Minibinder design against a Streptomyces nuclear transport factor 2 family protein

A phenylalanine, the second of an adjacent pair near the end of a helix, is the landmark of this site on a nuclear transport factor 2 family protein from Streptomyces. The site also takes in a second helix, a long loop and several strands.

Target sequence: MALNDNIQNLSATDNVRVVAEFSDLYFFKGDKEAAFKLLADDCVTVEAEGLPYGGEWKGADGFDRMIGHITDLFESTVNTFHVKYRDAGDVVLADADLNMRNRRTGKVLPMRVIELWHVVDGKIKRIEVFYQDTKAVSDHAQGK

Starting 90-residue minibinder: SRLDSVFRVLRKVYGPFFFRLFLYDFFKAARSGEREGFKKLSVFELKDYAKALLKLYEKAKKSGKASEEDLAIVLEYRRIIVDALKEKLQ

Here is the predicted structure of the unmutated complex.
């Protein structure tokens, strides 16, 4: 027998709300203290290997430092594109098309980005970032 | 706040779950004192934000979903951005 879809949809909808609320608090309102309460204590953010900001970033402090490195290199990576949050159960998918402008050179790289936001018990436990072409992003960061 | 007007219009045009991350540097600069914050942005950023705010205004007005008060504030922010751009190009 199939499970009750309404129960699963309610749980998944709540996870989208957690990710959306974190994004509002951190990126738009600048209320980092409130935003960081939505992260699990052991939250890990993973950026693609080979990028200047690649690897694991531990905790709220790690996330904040990671964003700083990215924004030092690029104009806000999503300032002109649509980011859609999709419910995939305990994972929220952020589906984005970005224009990544290198702040030093002014050059723009269009890039498809997928992020997986792992939500456990109403807290963000893990964030994983995937680029269509990581080599292109690495070259772009270097001014190529 | 005035910045809340821009946020409300964004939500009405793009929805609460689909357009969360654009204009990040705009919001950061606006919180830093608006005119003074915007002066620190690059020419590229100022041009992009002027364009994005106009597009937001046009979509919101066509939709009929945003208040005239909020729409006026979106245009006011665009005017401040354009003024900052002109100052940089002197």
């Amino acid at each position: 027998m199939a499970l009750n879809d309404n129960i699963q949809n309610l749980s998944a909808t709540d996870n989208v709300r957690v990710v959306a609320e974190f994004s509002d608090l951190y990126f738009f309102k600048g209320d980092k203290e409130a935003a960081f309460k939505l992260l699990a204590d052991d939250c890990v953010t993973v950026e693609a290997e080979g990028l200047p900001y690649g690897g694991e970033w531990k905790g709220a402090d790690g996330f904040d430092r990671m964003i700083g490195h990215i924004t030092d290199l690029f104009e806000s990576t999503v300032n002109t594109f649509h980011v859609k949050y999709r419910d995939a159960g305990d994972v929220v998918l952020a589906d984005a098309d970005l224009n990544m402008r290198n702040r030093r050179t002014g050059k723009v790289l269009p890039m498809r980005v997928i992020e997986l936001w792992h939500v456990v018990d109403g807290k963000i436990k893990r964030i994983e970032v995937f680029y269509q072409d990581t080599k292109a992003v690495s070259d772009h960061a270097q001014g190529k | 706040s005035r910045l809340d007007s821009v946020f409300r219009v964004l939500r009405k045009v793009y929805g609460p779950f689909f357009f969360r991350l654009f204009l990040y540097d705009f919001f950061k600069a606006a919180r830093s004192g608006e005119r003074e914050g915007f002066k620190k942005l690059s020419v590229f950023e100022l041009k992009d934000y002027a364009k994005a705010l106009l597009k937001l205004y046009e979509k919101a007005k066509k939709s009929g979903k945003a208040s005239e008060e909020d729409l006026a504030i979106v245009l006011e922010y665009r005017r401040i951005i354009v003024d900052a751009l002109k100052e940089k190009l002197q």

All structures here, and all judgments of whether a replacement strengthens, weakens or maintains binding, come from computation rather than measurement.

At the start, the binder's first two helices meet target Phe28, its second and fourth reach the target loop beginning at Glu75, and its first loop lies against target Tyr85. Each trial makes replacements in the incumbent, the best binder so far, and is compared with it.

Trial 1 is F7H/F17Y/L21W/E45Q. Binder Phe7 touches target Asp24, Phe28 and Lys29, Phe17 touches target Val16, Ala20 and Tyr85, Leu21 meets target Phe27, and Glu45 pairs with target Arg103 beside Glu75. The set is expected to enhance affinity and becomes the incumbent. His7 hydrogen-bonds to target Asp24, Tyr17 keeps the same neighbours, and Trp21 reaches target Ile70, Thr71 and Leu98. Gln45 gives up the salt bridge but probably relieves repulsion from target Glu75. The credit cannot be divided among them.

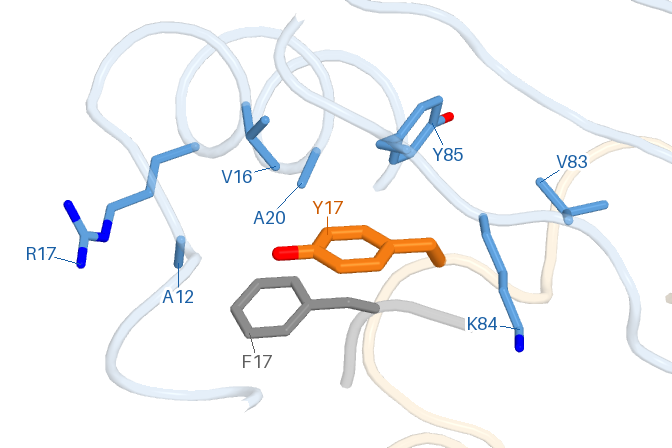
F17Y near target Val16, Ala20 and Tyr85, with the old side chain gray, the new one orange and target residues blue. These views use one predicted model apiece and draw its polar contacts as dashes; some don't hold up in repeat predictions, and the text doesn't count them.

Trial 2, S42Y/Q45Y, changes two binder contacts with target Glu75: a hydrogen bond from loop residue Ser42 and packing from Gln45 in helix 4. It is expected to reduce affinity greatly. The binder cannot be placed reliably, perhaps because two large rings fit poorly at this polar edge.

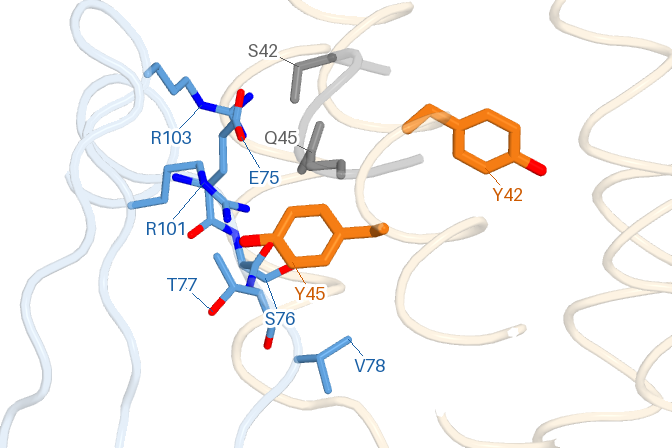
S42Y/Q45Y laid onto the earlier pose, beside target Glu75, Ser76 and Arg103.

Trial 3 is F19E/L23N/S42N/Q45H. Binder Phe19 grazes target Ser23 and Tyr85, Leu23 grazes target Ser76, and Ser42 and Gln45 meet target Glu75. These replacements are expected to hurt badly. Again no dependable complex emerges, which casts suspicion on the positions shared with trial 2.

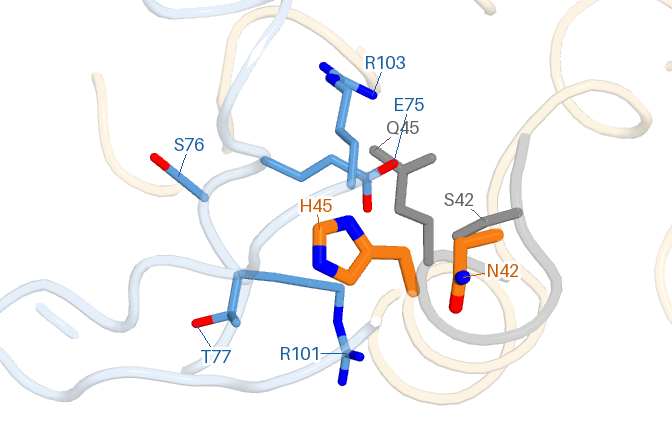
S42N/Q45H with target Glu75, Ser76 and Arg103.

Trial 4 makes F18Y/A52I, where binder Phe18 in the first loop rests on target Phe81 and Ala52 in helix 4 on target Val78. Predicted affinity is about the same, and the incumbent stays. Neither new side chain makes firm contact, suggesting that the old contacts matter little at this stage.

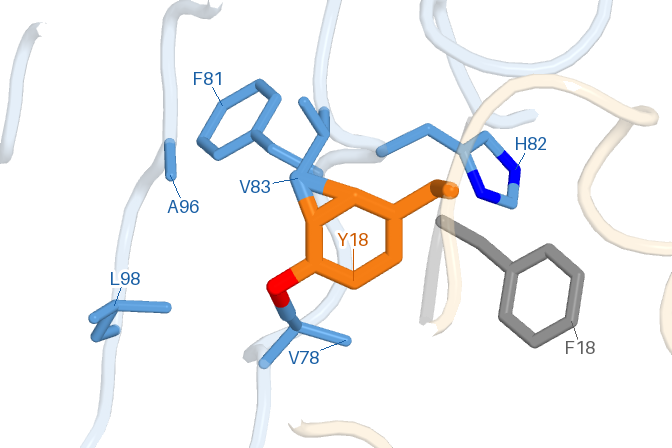
F18Y beside target Phe81, His82 and Val83.

Trial 5, F22K/R31D, alters helix 2. Binder Phe22 lies against target Val78 and Phe81, while Arg31 hydrogen-bonds to the backbone of target Phe28. The pair is expected to reduce affinity. The binder sits differently, with Lys22 on target Phe28 and Asp31 disengaged. A charge probably suits the hydrophobic surroundings of position 22 poorly.

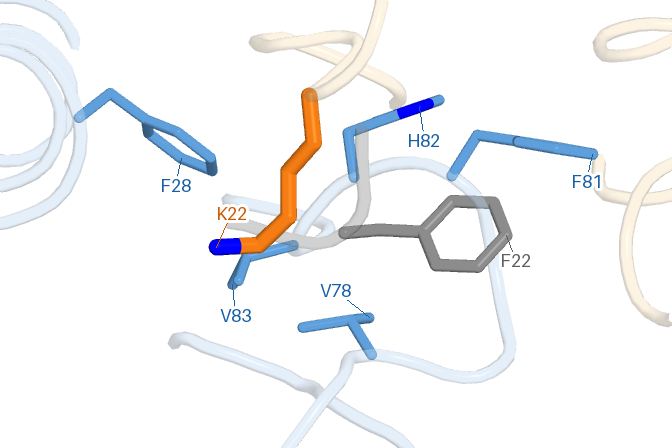
F22K with target Phe28, Val78 and Phe81, the old binder laid onto the new pose.

Trial 6 is W21L/L23N. Binder Trp21 contacts target Ile70, Thr71 and Leu98, and Leu23 only brushes target Ser76. Affinity is expected to hold roughly steady, and neither replacement is kept. Leu21 makes little contact, but Asn23 hydrogen-bonds to target Ser76 and the Thr77 backbone, possibly offsetting the lost packing.

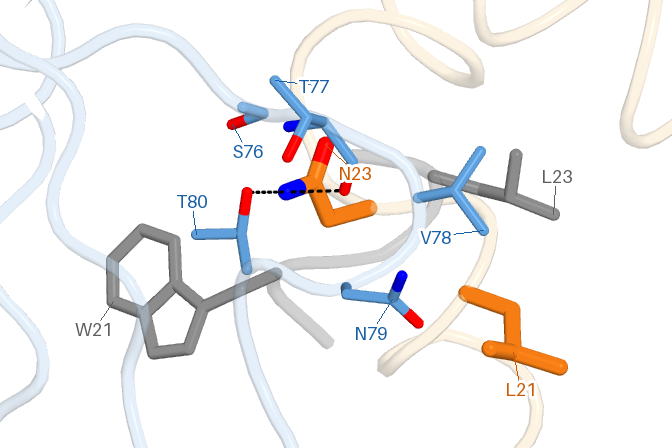
W21L/L23N near target Ser76, Thr77 and Val78, the old binder laid onto the new pose.

Trial 7, W21L/Q45E, restores two starting residues in place of Trp21, with those same contacts, and Gln45, which lies on target Glu75. This is expected to hurt. Leu21 touches target Phe27, and Glu45 regains target Arg103 at the price of a like charge beside target Glu75. That repulsion, or losing the tryptophan without Asn23 to compensate, could explain the difference from trial 6.

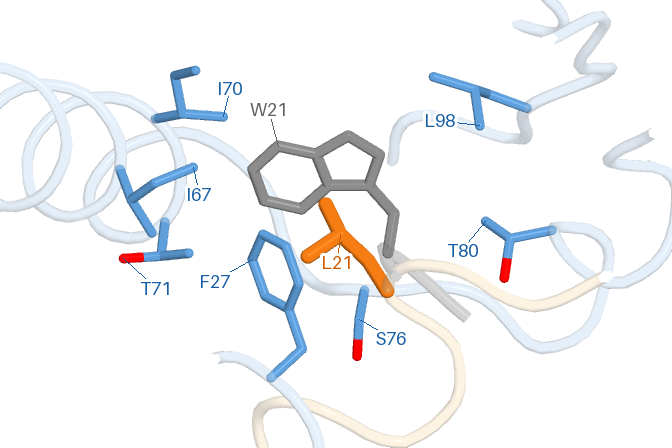
W21L among target Phe27, Ile70, Thr71 and Leu98.

Trial 8 is F27Y/R31F. Binder Phe27 leans on target Phe28, whose backbone accepts a hydrogen bond from binder Arg31. A reduction in affinity is expected. Tyr27 bonds to the backbone of target Tyr26 and touches more residues, while Phe31 retains only target Lys29. Elsewhere Tyr17 leaves target Ala20 and Trp21 loses its backbone bond to target Ser76, so local gains may cost fit farther away.

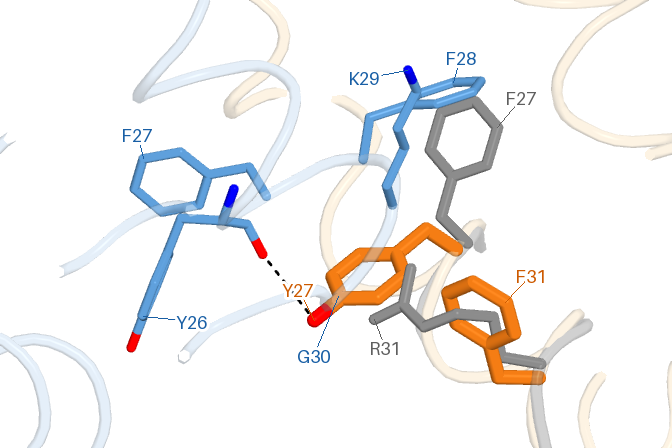
F27Y/R31F against target Tyr26, Phe28 and Lys29.

Trial 9, R11L/R31E, replaces binder Arg11, salt-bridged from helix 1 to target Asp24, and Arg31, which meets target Phe28 and Lys29. Little change in affinity is expected, so the incumbent stands. Neither new residue holds a contact. Both arginines appear dispensable, though new packing elsewhere may compensate.

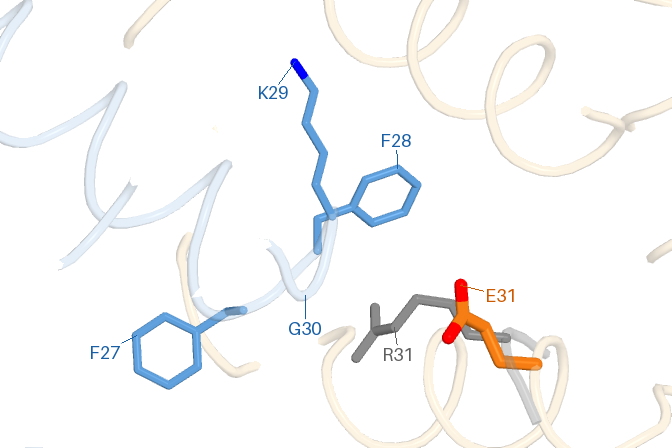
R31E near target Phe28, Lys29 and Gly30.

Trial 10 is F19V/R20W, where the first loop enters helix 2. Binder Phe19 skims target Ser23 and Tyr85, and Arg20 touches target Phe27 and pairs with target Glu115. The replacements are expected to help, and both are carried forward. Val19 settles on target Val83 and Tyr85, while Trp20 covers target Ser23, Asp24 and Phe28 and hydrogen-bonds to that aspartate. Tyr17 gains a backbone bond with target Tyr85. Closer packing plausibly outweighs the lost salt bridge.

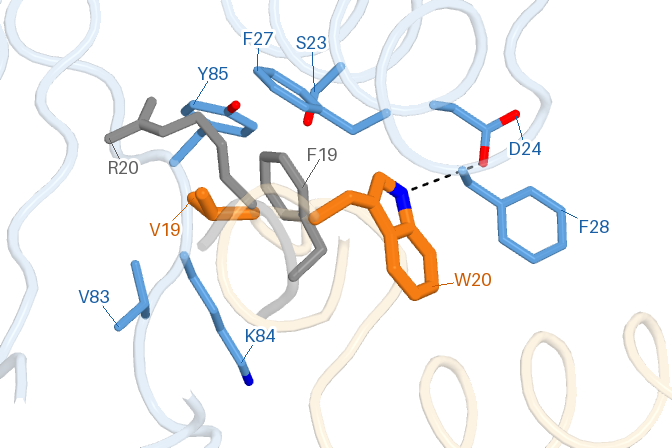
F19V/R20W with target Asp24, Phe28, Val83 and Tyr85.

Trial 11 makes Y17F/D48N. Besides that backbone bond, binder Tyr17 contacts target Val16, Arg17 and Ala20, and Asp48 bonds to the backbone of target Val78. The pair is expected to reduce affinity sharply. Phe17 touches only target Tyr85, Asn48 loses the hydrogen bond, and Trp20 leaves target Asp24. Two conservative changes seem to loosen several contacts together.

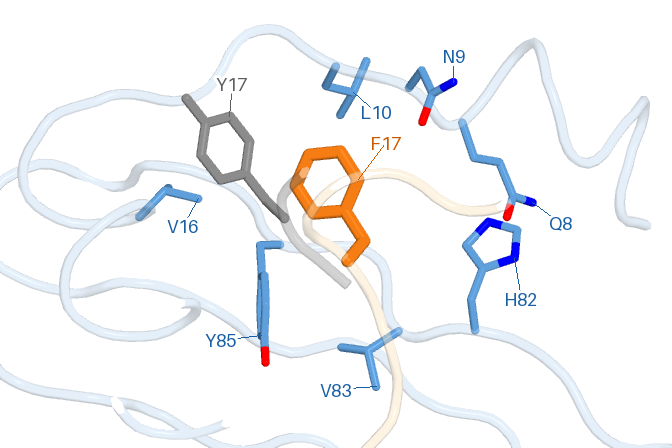
Y17F near target Val16, Val83 and Tyr85.

Trial 12 is F22Q/Y24M/D25E/A52I. Binder Phe22 sits among target Val78, Val83, Ala96 and Leu98, Tyr24 on target Phe27 and Thr71, Asp25 against target Ser76 and Arg103, and Ala52 on target Val78 and Phe81. The combination is expected to hurt. Some packing survives and Glu25 keeps the salt bridge to target Arg103, but hydrogen bonds to target Ser76 and Thr77 disappear. Their loss, or polar Gln22 among hydrophobic neighbours, may be responsible.

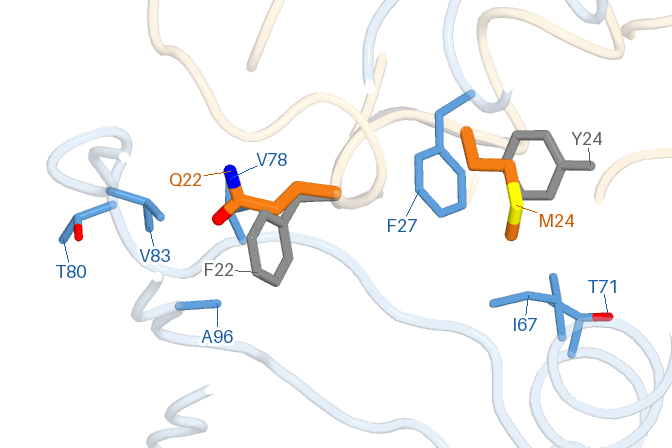
F22Q/Y24M among target Phe27, Ile67, Val78 and Val83.

Trial 13, V19H/F44E, changes binder Val19, on target Val83 and Tyr85, and Phe44, on target Thr77, Arg101 and Val108. It is expected to enhance affinity and gives a new incumbent. His19 keeps the packing, hydrogen-bonds to target Tyr85 and Glu115, and pairs backbones with target Val83. Glu44 lies against target Arg101, which now forms a salt bridge with binder Asp48. Better polar matching at either place could supply the gain.

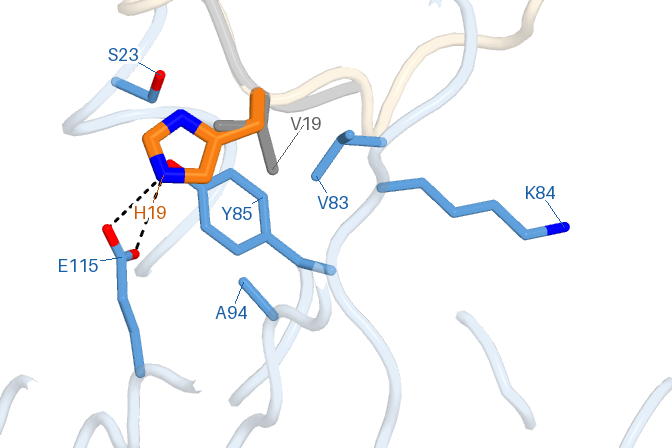
V19H with target Val83, Tyr85 and Glu115.

Trial 14 is Y14H/Y24N. Binder Tyr14 in helix 1 rests on target Phe81 and His82, and Tyr24 on target Phe27, Ile67 and Thr71. A large reduction in affinity is expected. His14 keeps target Phe81 and adds a backbone bond to target Lys84, while Asn24 keeps only target Phe27. Asparagine is probably too small and polar for that patch, although Phe18 also loses target His82.

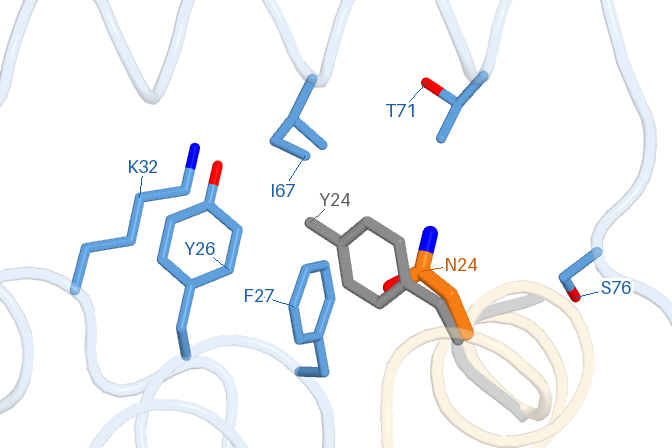
Y24N beside target Phe27, Ile67 and Thr71.

Trial 15 makes D4E/F22Y/Y24S/Y49H. Binder Asp4 grazes target Phe28, Phe22 contacts target Val83 and Leu98, Tyr24 covers the patch just described, and Tyr49 meets target Val78. Together they are expected to hurt severely. The binder shifts, moving Tyr22 to target Phe27 and Phe28 and leaving Ser24 with scant contact. The added hydroxyl at 22 and the missing ring at 24 are both plausible causes.

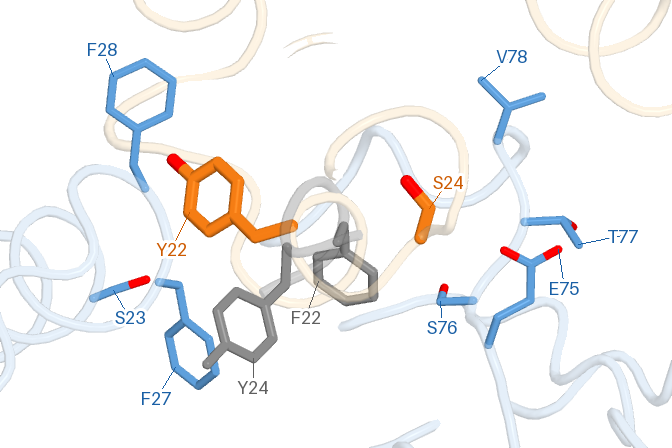
F22Y/Y24S with target Phe27, Phe28, Glu75 and Ser76.

Trial 16 is H7F/Y17M/K28L/Y49L. Binder His7 bonds to target Asp24, Tyr17 spans target Ala12, Val16, Arg17 and Ala20, Lys28 brushes target Thr71, and Tyr49 touches target Val78. The set is expected to reduce affinity. Phe7 packs without the hydrogen bond, Met17 reaches just target Ala20 and Tyr85, and neither leucine engages. Lost backbone bonds to target Val83 and Tyr85 may contribute.

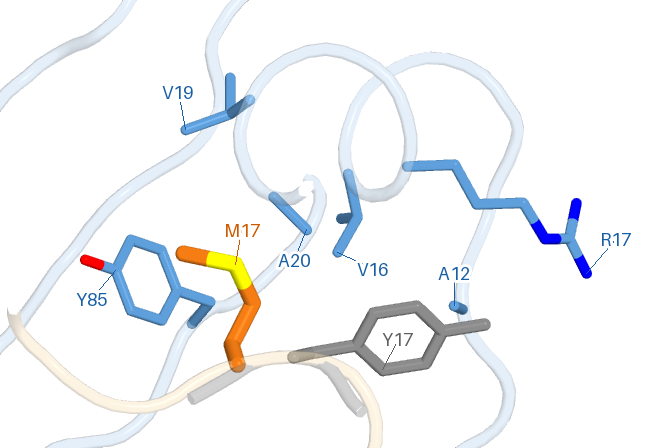
Y17M near target Val16, Ala20 and Tyr85.

Trial 17 makes H7L/W20F/Q45A/Y49M. Binder His7 and Trp20 both contact target Asp24 and Phe28, Gln45 meets target Glu75 and Ser76, and Tyr49 lies on target Val78. This is expected to hurt greatly. Leu7 and Phe20 retain only target Phe28, and Ala45 and Met49 hardly reach the target. The loss probably accumulates across both sides of the interface.

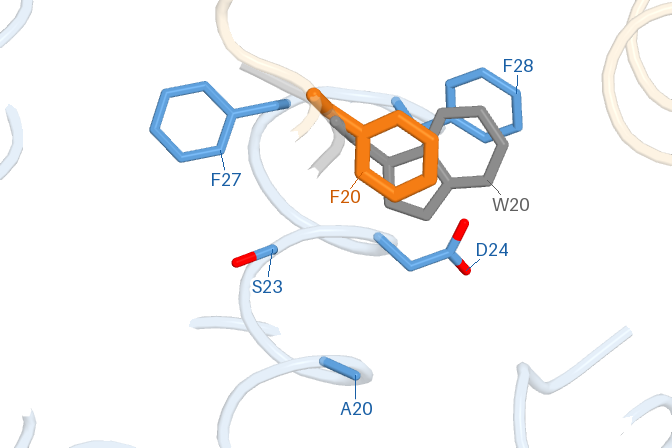
W20F beside target Ser23, Asp24 and Phe28.

Trial 18, H7L/Y17F, replaces binder His7, bonded to target Asp24, and Tyr17, on target Ala12, Val16, Arg17 and Ala20. Reduced affinity is expected. Leu7 keeps target Phe28 and Phe17 touches target Val16 and Tyr85, but both positions lose their hydrogen bonds. New salt bridges from binder Asp4 and Arg11 apparently fail to compensate.

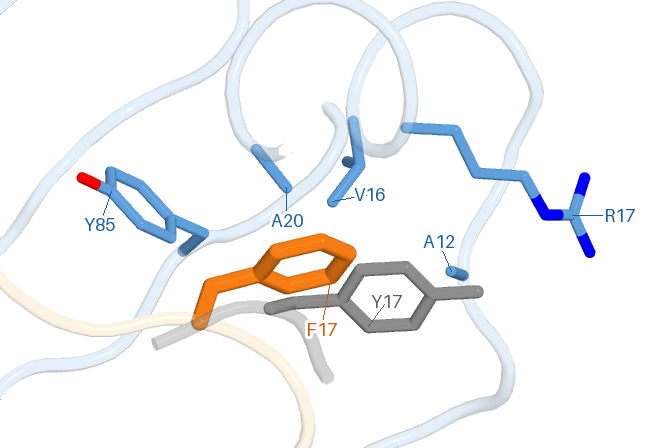
Y17F with target Ala12, Val16, Arg17, Ala20 and Tyr85.

Trial 19 is Y17L/E44K/D48Q/Y49F. Binder Tyr17 has those same contacts, Glu44 and Asp48 meet target Arg101, and Tyr49 touches target Val78. The replacements are expected to reduce affinity substantially. Phe49 preserves its contact, but Leu17 keeps only target Val16, Gln48 loses the salt bridge, and Lys44 puts a positive charge beside target Arg101. Poorer packing and charge matching probably both count.

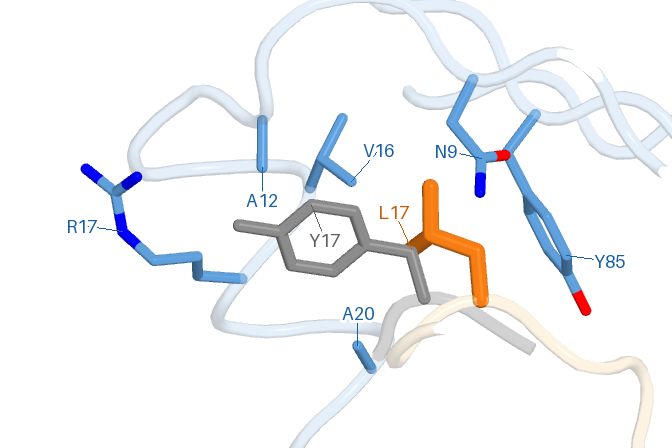
Y17L near target Ala12, Val16 and Ala20.

The best design is the incumbent from trial 13, which also carries the changes of trials 1 and 10, with His19 superseding Val19. It differs from the start by F7H/F17Y/F19H/R20W/L21W/F44E/E45Q, a set expected to enhance affinity greatly, and its interface is predicted with confidence.

Final sequence: SRLDSVHRVLRKVYGPYFHWWFLYDFFKAARSGEREGFKKLSVEQLKDYAKALLKLYEKAKKSGKASEEDLAIVLEYRRIIVDALKEKLQ

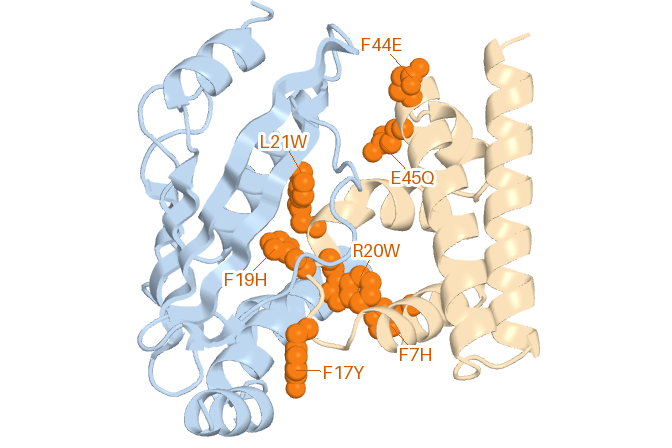
The whole final complex, with the target pale blue, the binder pale orange and side chains that differ from the start as orange spheres.

The predictions favor an aromatic core in the binder's first loop and second helix, although no replacement is tested alone and each preference is an inference. Tyr17 suits the surface around target Val16 and Ala20, Trp20 covers target Asp24 and Phe28, Phe22 fits against target Val83 and Leu98, and Tyr24 spans target Phe27, Ile67 and Thr71. The case for Trp21 is weaker, since leucine is tolerated there alongside Asn23.

Around that core, the predictions favor matched polar groups: His7 for target Asp24, His19 for target Tyr85 and Glu115, Asp25 for target Ser76 and Arg103, neutral Ser42 and Gln45 by target Glu75, and acids at 44 and 48 by target Arg101. Binder Arg11 and Arg31 seem less important. The models argue against polar side chains at 22, smaller ones at 24, bulky rings at 42 and 45, like charges facing the target, and giving up Tyr17, even for phenylalanine.